Minibinder design against FAD:protein FMN transferase

Target, FAD:protein FMN transferase: MKQTHLLMGMPITIEVVDAGVRQDDLDSVFAYFASVDATFSTYKVTSEISKINRGELYAEQYTEDMKTILTLSEQTKKDTHGYFDIRRDDIYDPSGIVKGWAIQNATNLLKARGFRNFYIDAGGDIQVAGKKEGNLWRVGVRNPFHHAEHVKVLALTNRGIATSGTAIRGQHIYDPYNPHKLLLDIVSITIIGPNVYEADRYATAAFAMGRKGILFVEKLTGFEGYMIDAQGRATFTSGFERFVLQK

Starting minibinder: MRFRYLEIGPTPNSYILRFTFEDDDGESSVTVRVNPSEVDEESFERALELADYLLRFFRRFLR

The two are predicted to dock like this:
């Protein structure tokens, strides 16, 4: 069963290949994404994050999901040596971490229902689980200069993949050490991680680091990356090619 | 024979520069390994400069 809904300002696709999947299984996951959007969209005046940014809520009034995102954001700031920071000029924008977190939670919802073979794609950030008809999942790395093309096709199981780049809609990535500088060094960075939450948070930080972001990813155990700079040069981590589907 | 793309892979202690070319018979590549004293931001920028230099050199021969 495969369905796509427009939620969080992006296409969200869920495919479950396990036998016994029912419509209410997918409906529950799409409802979860709708609830995330209601809480965390900086574009909605009624969202919790927007109320916080207007000074209408105190910390004691935050939902558990909001407290979790703030905690994970602070941990990610530490883990990235300050290259991830949701606060800019006293305004919180958690968009660089919420998407991967939501996809990972949706993954956990499907697993809790007994499903093992599925994928979730939210605006190009993807979690895969298990296999499709005995084969690894095929995931394309888009050419940022020609969006109809893929520069690589990956074969994945039980992994997350996230891309940060100048062509990604709604991207609010900045360098916290130079917050007024335009990020022009790279066009995209794609990260494969143990899950999509981890991939997404490090993709955001690595993009903010510019060209040196690929060196940061190389040092992360369990992660691989593929970076394309403004001159069209591709840079990749030492283990990235083991995931590339050979034609 | 035409140039297709340049890929640069950092490794724990070296850089791999891969220049991929294509003709009617398929793909071929030239791979250069560079071993700096440290893999850091400074040596990475030097590897990028070397890759650009070598690409210009290869293009002159393949015209």
């Amino acid at each position: 069963m495969k369905q796509t809904h427009l939620l969080m300002g992006m296409p969200i696709t869920i495919e479950v290949v396990d036998a016994g999947v029912r419509q209410d299984d997918l409906d529950s996951v799409f409802a979860y994404f709708a609830s995330v959007d209601a809480t965390f969209s900086t574009y909605k005046v009624t969202s919790e994050i927007s109320k916080i940014n207007r000074g209408e809520l105190y910390a004691e009034q935050y939902t558990e999901d909001m407290k979790t995102i703030l905690t994970l954001s602070e941990q990610t700031k530490k883990d990235t040596h300050g290259y991830f920071d949701i606060r800019r000029d006293d305004i919180y924008d958690p968009s660089g971490i919420v998407k991967g977190w939501a996809i990972q939670n949706a993954t956990n919802l499907l697993k809790a229902r007994g499903f093992r073979n599925f994928y979730i794609d939210a605006g190009g950030d993807i979690q895969v689980a298990g296999k499709k008809e005995g084969n690894l999942w095929r995931v394309g790395v888009r050419n940022p200069f020609h969006h109809a093309e893929h520069v690589k096709v990956l074969a994945l199981t039980n992994r997350g993949i996230a891309t940060s780049g100048t062509a990604i809609r709604g991207q609010h990535i900045y360098d916290p050490y130079n917050p007024h500088k335009l990020l022009l060094d790279i066009v995209s960075i794609t990260i494969i991680g143990p899950n999509v939450y981890e991939a997404d948070r490090y993709a955001t930080a690595a993009f903010a680091m510019g060209r040196k972001g690929i060196l940061f990813v190389e040092k992360l155990t369990g992660f691989e990356g593929y970076m394309i700079d403004a001159q069209g040069r591709a840079t990749f981590t030492s283990g990235f090619e083991r995931f590339v589907l050979q034609k | 024979m035409r140039f297709r793309y340049l890929e640069i892979g950092p490794t724990p202690n070296s850089y791999i520069l891969r220049f991929t070319f294509e003709d009617d018979d398929g793909e071929s590549s030239v791979t250069v390994r560079v071993n700096p004293s440290e893999v850091d931001e400074e040596s990475f920028e030097r590897a990028l400069e070397l890759a650009d230099y070598l690409l210009r050199f290869f293009r002159r021969f393949l015209r």

All structures and binding outcomes described here were computed, not measured.

The first variant, I8L with F44R, was predicted to bind more weakly than the starting design, which remained the baseline. On the binder's first strand, Ile8 had made backbone hydrogen bonds to target Ala234 and Phe236; on its helix, Phe44 had rested against target Arg211, Ile214, Leu215 and Thr235. The variant could not be placed reliably, but arginine probably suited that largely nonpolar patch poorly.

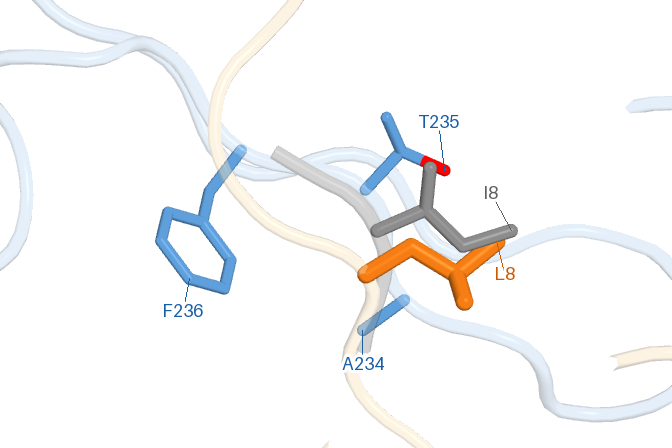
I8L, with the old side chain gray, the new one orange, and target Ala234, Thr235 and Phe236 blue. Dashes in these pictures mark polar contacts in a single prediction; the text counts only contacts that most of the models share.

T11D with D52H came out behind in the prediction. Binder Thr11 had touched target Ser238, and the helix's Asp52 had formed a salt bridge with target Arg233. A mostly neutral histidine would forfeit that charge pairing, although the new binding geometry was uncertain.

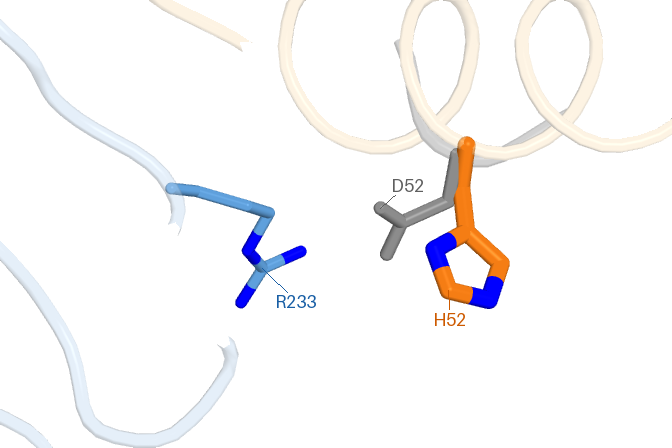
D52H beside target Arg233.

L6Y with L48Q was expected to hurt binding. Both binder leucines, one on the strand and one on the helix, had leaned on target Arg233. More polar replacements may have matched its aliphatic stem less well, but no dependable complex emerged to confirm this.

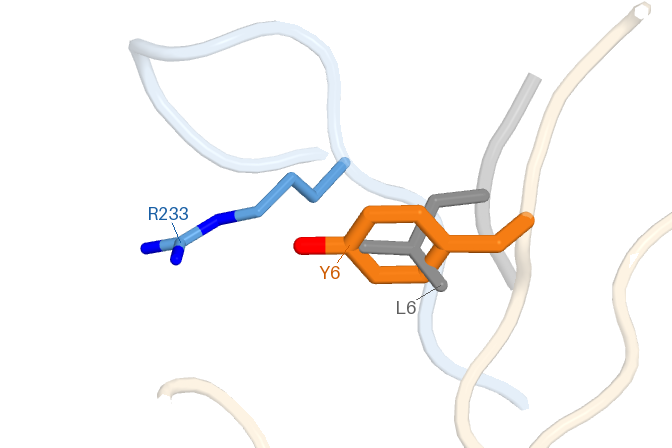
L6Y beside target Arg233.

Pairing L48M with D52A gave a predicted loss. Binder Leu48 and Asp52 had both engaged target Arg233, and alanine could not supply the salt bridge. The variant's placement was unresolved, as was each change's share of the loss.

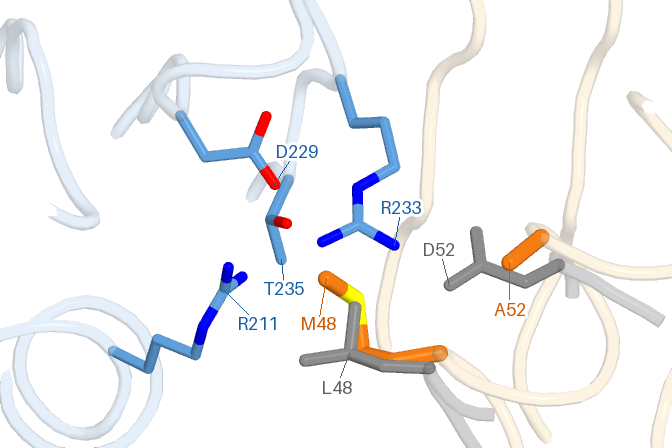
L48M and D52A with target Arg211, Asp229, Arg233 and Thr235.

The variant carrying F44L and L48F was predicted to bind more tightly and became the baseline. Binder Leu44 kept target Arg211 and Leu215 but gave up Ile214 and Thr235, while Phe48 added Arg211 and Thr235 to the existing Arg233 contact. Binder Glu7 also picked up target Ala234. Moving the ring one turn along the helix may have distributed nonpolar bulk better.

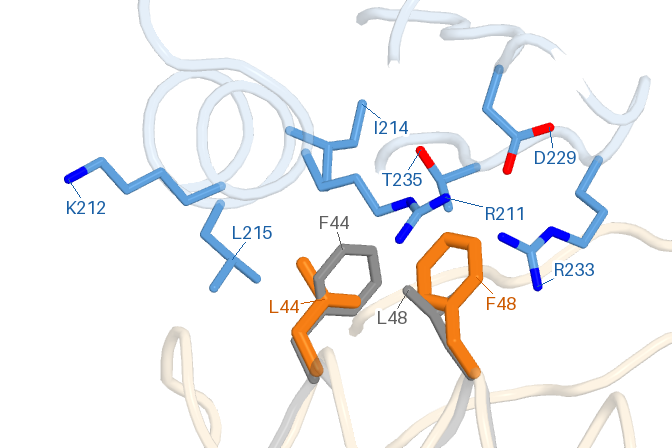
F44L and L48F with target Arg211, Ile214, Leu215, Arg233 and Thr235.

Y5M with T31D brought a predicted gain, and both were carried forward. Binder Tyr5 had lacked a stable target contact, whereas Met5 grazed target Val151 and Tyr226. Position 31, on the third strand, had no lasting contact before or after. Binder Glu7 was no longer close to the like-charged target Glu241, which may have helped, while Phe48 lost target Arg211. These small shifts did not clearly explain the gain.

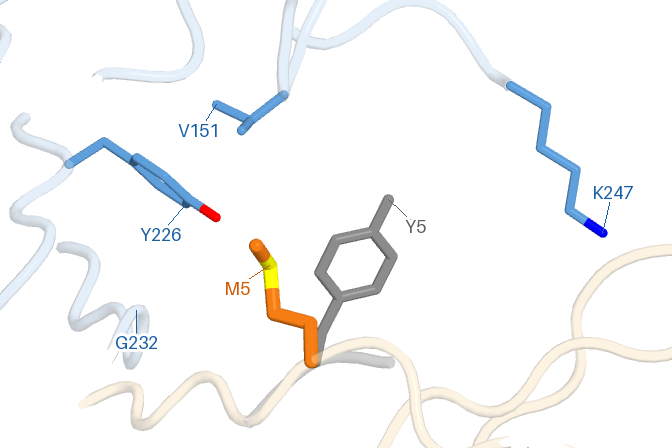
Y5M with target Val151, Tyr226, Gly232 and Lys247.

G9K with L44Y was predicted to impair binding severely. Binder Gly9 had only brushed target Phe236; Lys9 lay against Phe236 and Ser238 and formed a salt bridge with Glu241. Binder Tyr44 kept target Leu215, reached Arg211 and hydrogen-bonded to Thr235, which binder Phe48 no longer touched. Crowding between the two rings was one possible cause, but the added contacts did not explain the loss.

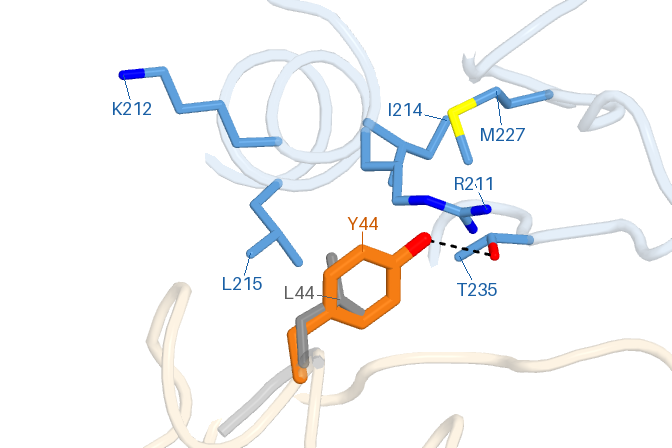
L44Y with target Arg211, Ile214, Leu215 and Thr235.

I8K with D40N fell far behind in the prediction, with no trustworthy placement. Binder Ile8 had covered target Thr235 within the strand pairing, while the loop residue Asp40 had only skimmed target Leu215. A charge amid the paired strands seemed the likelier cause, though it was not tested alone.

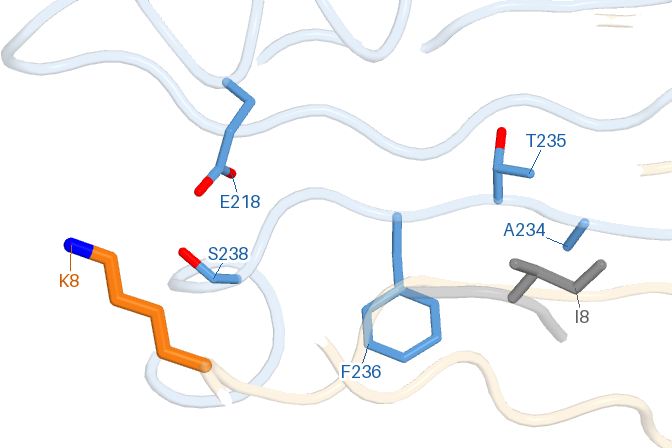
I8K, laid onto the earlier design's pose, with target Ala234, Thr235 and Phe236.

E7D with E27R produced a large predicted loss. Binder Glu7 had made a salt bridge to target Lys152 and a hydrogen bond to Tyr226, while Glu27, on the third strand, had no steady partner on the target. The new complex was uncertain, but aspartate, one carbon shorter, may have kept the charge without the reach.

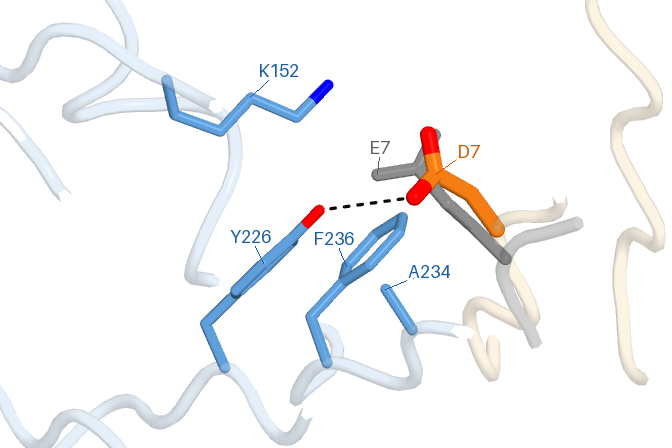
E7D with target Lys152, Tyr226, Ala234 and Phe236.

P10L with F48I was predicted to improve binding greatly, and this variant became the baseline. In the previous baseline, binder Pro10 had touched only target Leu215. Leu10 nestled among target Ile214, Leu215, Glu218, Thr235, Phe236 and Thr237 and made a backbone hydrogen bond to Phe236. Unlike proline, leucine has a backbone NH, so it plausibly extended the strand pairing while filling the space between the target's helix and strand. Binder Ile48 kept target Arg233 and traded Thr235 for Arg211, and may also have contributed.

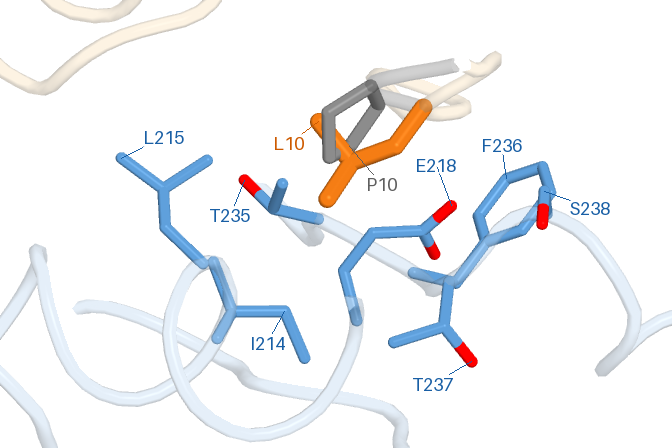
P10L with target Ile214, Leu215, Glu218, Thr235, Phe236 and Thr237.

With I8V and D52Y, the design was predicted to bind more weakly. Binder Val8 preserved the backbone bonds and the contact with target Thr235. Tyr52 replaced the salt bridge to target Arg233 with a hydrogen bond and packing, perhaps a poor exchange, and binder Leu44 lost target Arg211.

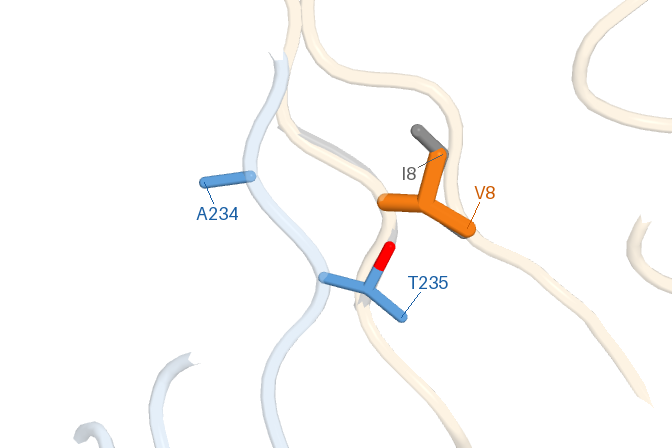
I8V beside target Ala234 and Thr235.

E7L with D52Y was expected to hurt badly. The changes removed the binder carboxylates that had paired with target Lys152 and Arg233, and leucine could not hydrogen-bond to target Tyr226. No convincing arrangement was found, consistent with these polar contacts helping to position the binder.

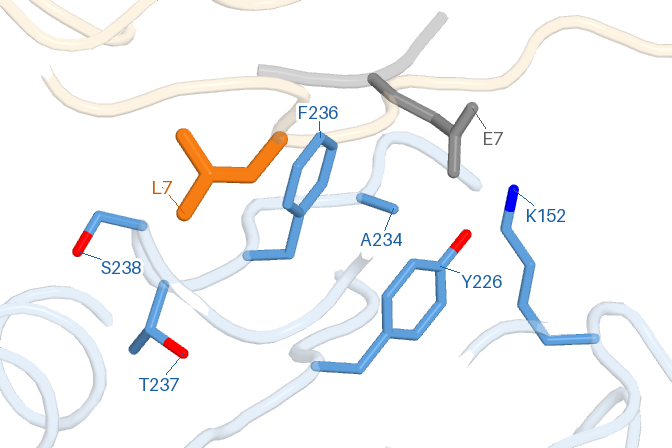
E7L, laid onto the earlier design's pose, with target Lys152, Tyr226 and Phe236.

P12K with E41A left predicted binding essentially unchanged, and neither was kept. In a binder loop, Lys12 lost proline's faint contact with target Glu218. On the helix, Glu41 had rested on target Lys212, whereas Ala41 only grazed Lys212 and Leu215. Binder Leu44 also lost target Arg211, suggesting that these contacts mattered little.

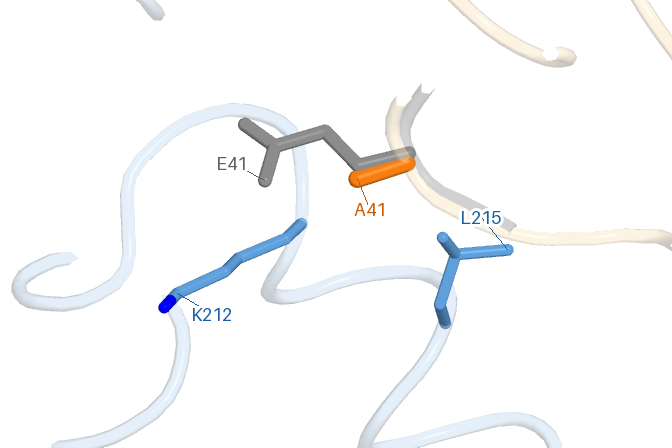
E41A beside target Lys212 and Leu215.

I8M with L10H came out far behind in the prediction. Binder Met8 retained isoleucine's contacts. His10 kept the backbone bond to target Phe236 but lost packing against Glu218, Phe236 and Thr237. A flat, polar ring probably filled this site less well than leucine, although methionine may have shared the blame.

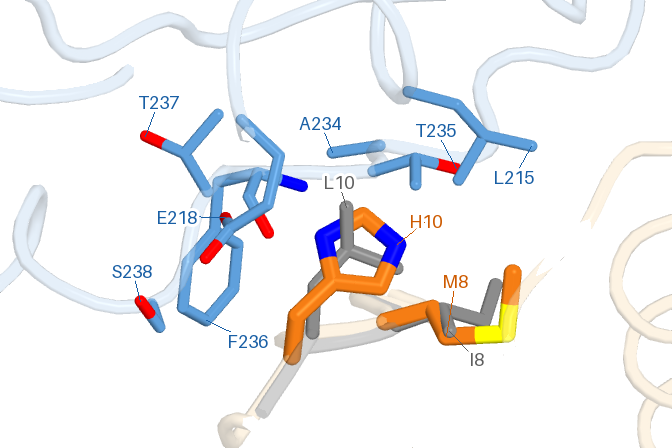
L10H and I8M with target Leu215, Glu218, Thr235, Phe236 and Thr237.

E7Y with G9A was predicted to impair binding. Binder Tyr7 lay against target Lys152, Ala234 and Phe236 but lacked glutamate's salt bridge and hydrogen bond. Binder Ala9 sat more firmly on Phe236 than glycine had, and Met5 gained target Ala234, while Ile48 lost target Arg233. The extra packing apparently did not repay these losses.

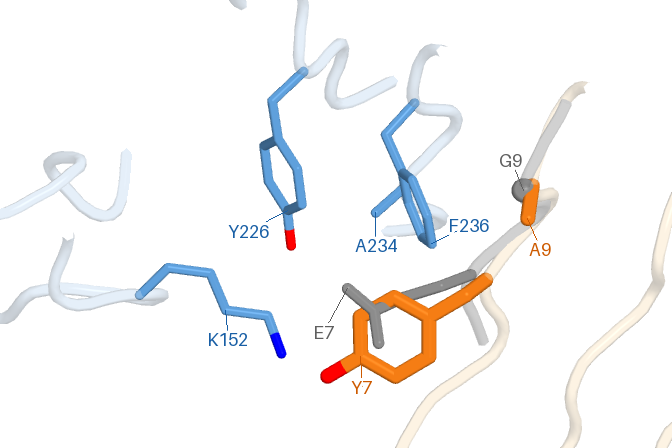
E7Y and G9A with target Lys152, Tyr226, Ala234 and Phe236.

I48E with D52E resulted in a predicted loss. Binder Ile48 had touched target Arg211 and Arg233; Glu48 kept only Arg233, taking over the salt bridge as Glu52 disengaged. Binder Glu41 and Leu44 also moved to Arg233, abandoning target Lys212, Arg211 and Leu215. This suggested that the binder's helix had slid off its nonpolar seat.

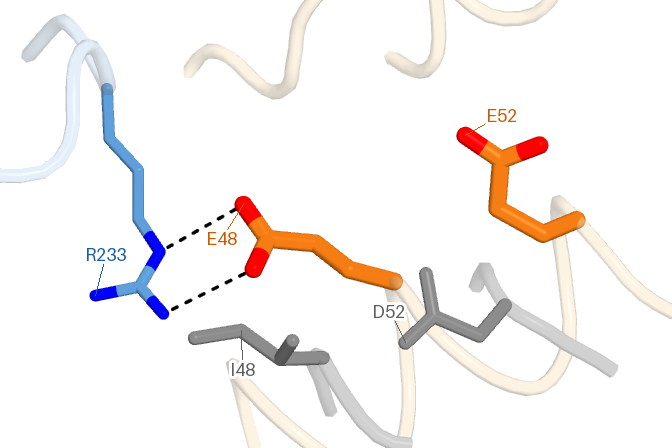
I48E and D52E beside target Arg233, with the old binder laid onto the new pose.

The best design overall carried Y5M, P10L, T31D, F44L and L48I relative to the start. It was predicted to bind far more tightly, with a confidently modelled interface.

Final sequence: MRFRMLEIGLTPNSYILRFTFEDDDGESSVDVRVNPSEVDEESLERAIELADYLLRFFRRFLR

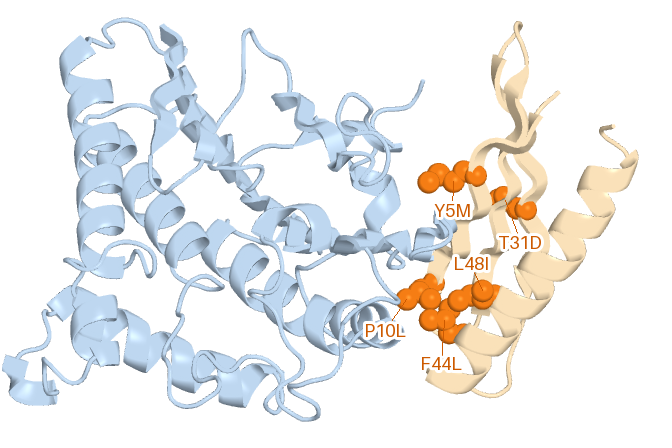
The final complex, with the target pale blue, the binder pale orange and side chains that differ from the start as orange spheres.

The predictions favored a binder strand paired with target Ala234 to Phe236 through the backbones of Leu6, Ile8 and Leu10. Along that strand, they favored leucine at position 10, reaching target Ile214 and Leu215, isoleucine at 8 over Thr235, and glutamate at 7 to reach Lys152 and Tyr226. Binder Met5 added a contact with target Val151. On the binder's helix, they favored nonpolar side chains at 44 and 48 against target Leu215, Arg211 and Arg233, and aspartate at 52 paired with Arg233. Binder Arg18 kept its salt bridge to target Glu241 but was never varied, while positions 12 and 41 appeared tolerant.

The predictions disfavored variants that replaced binder Glu7, Ile8 or Asp52, even conservatively, enlarged Gly9, or put polar or charged side chains at 10, 44 or 48. Because changes always came in pairs, each of these single-position preferences remained an inference.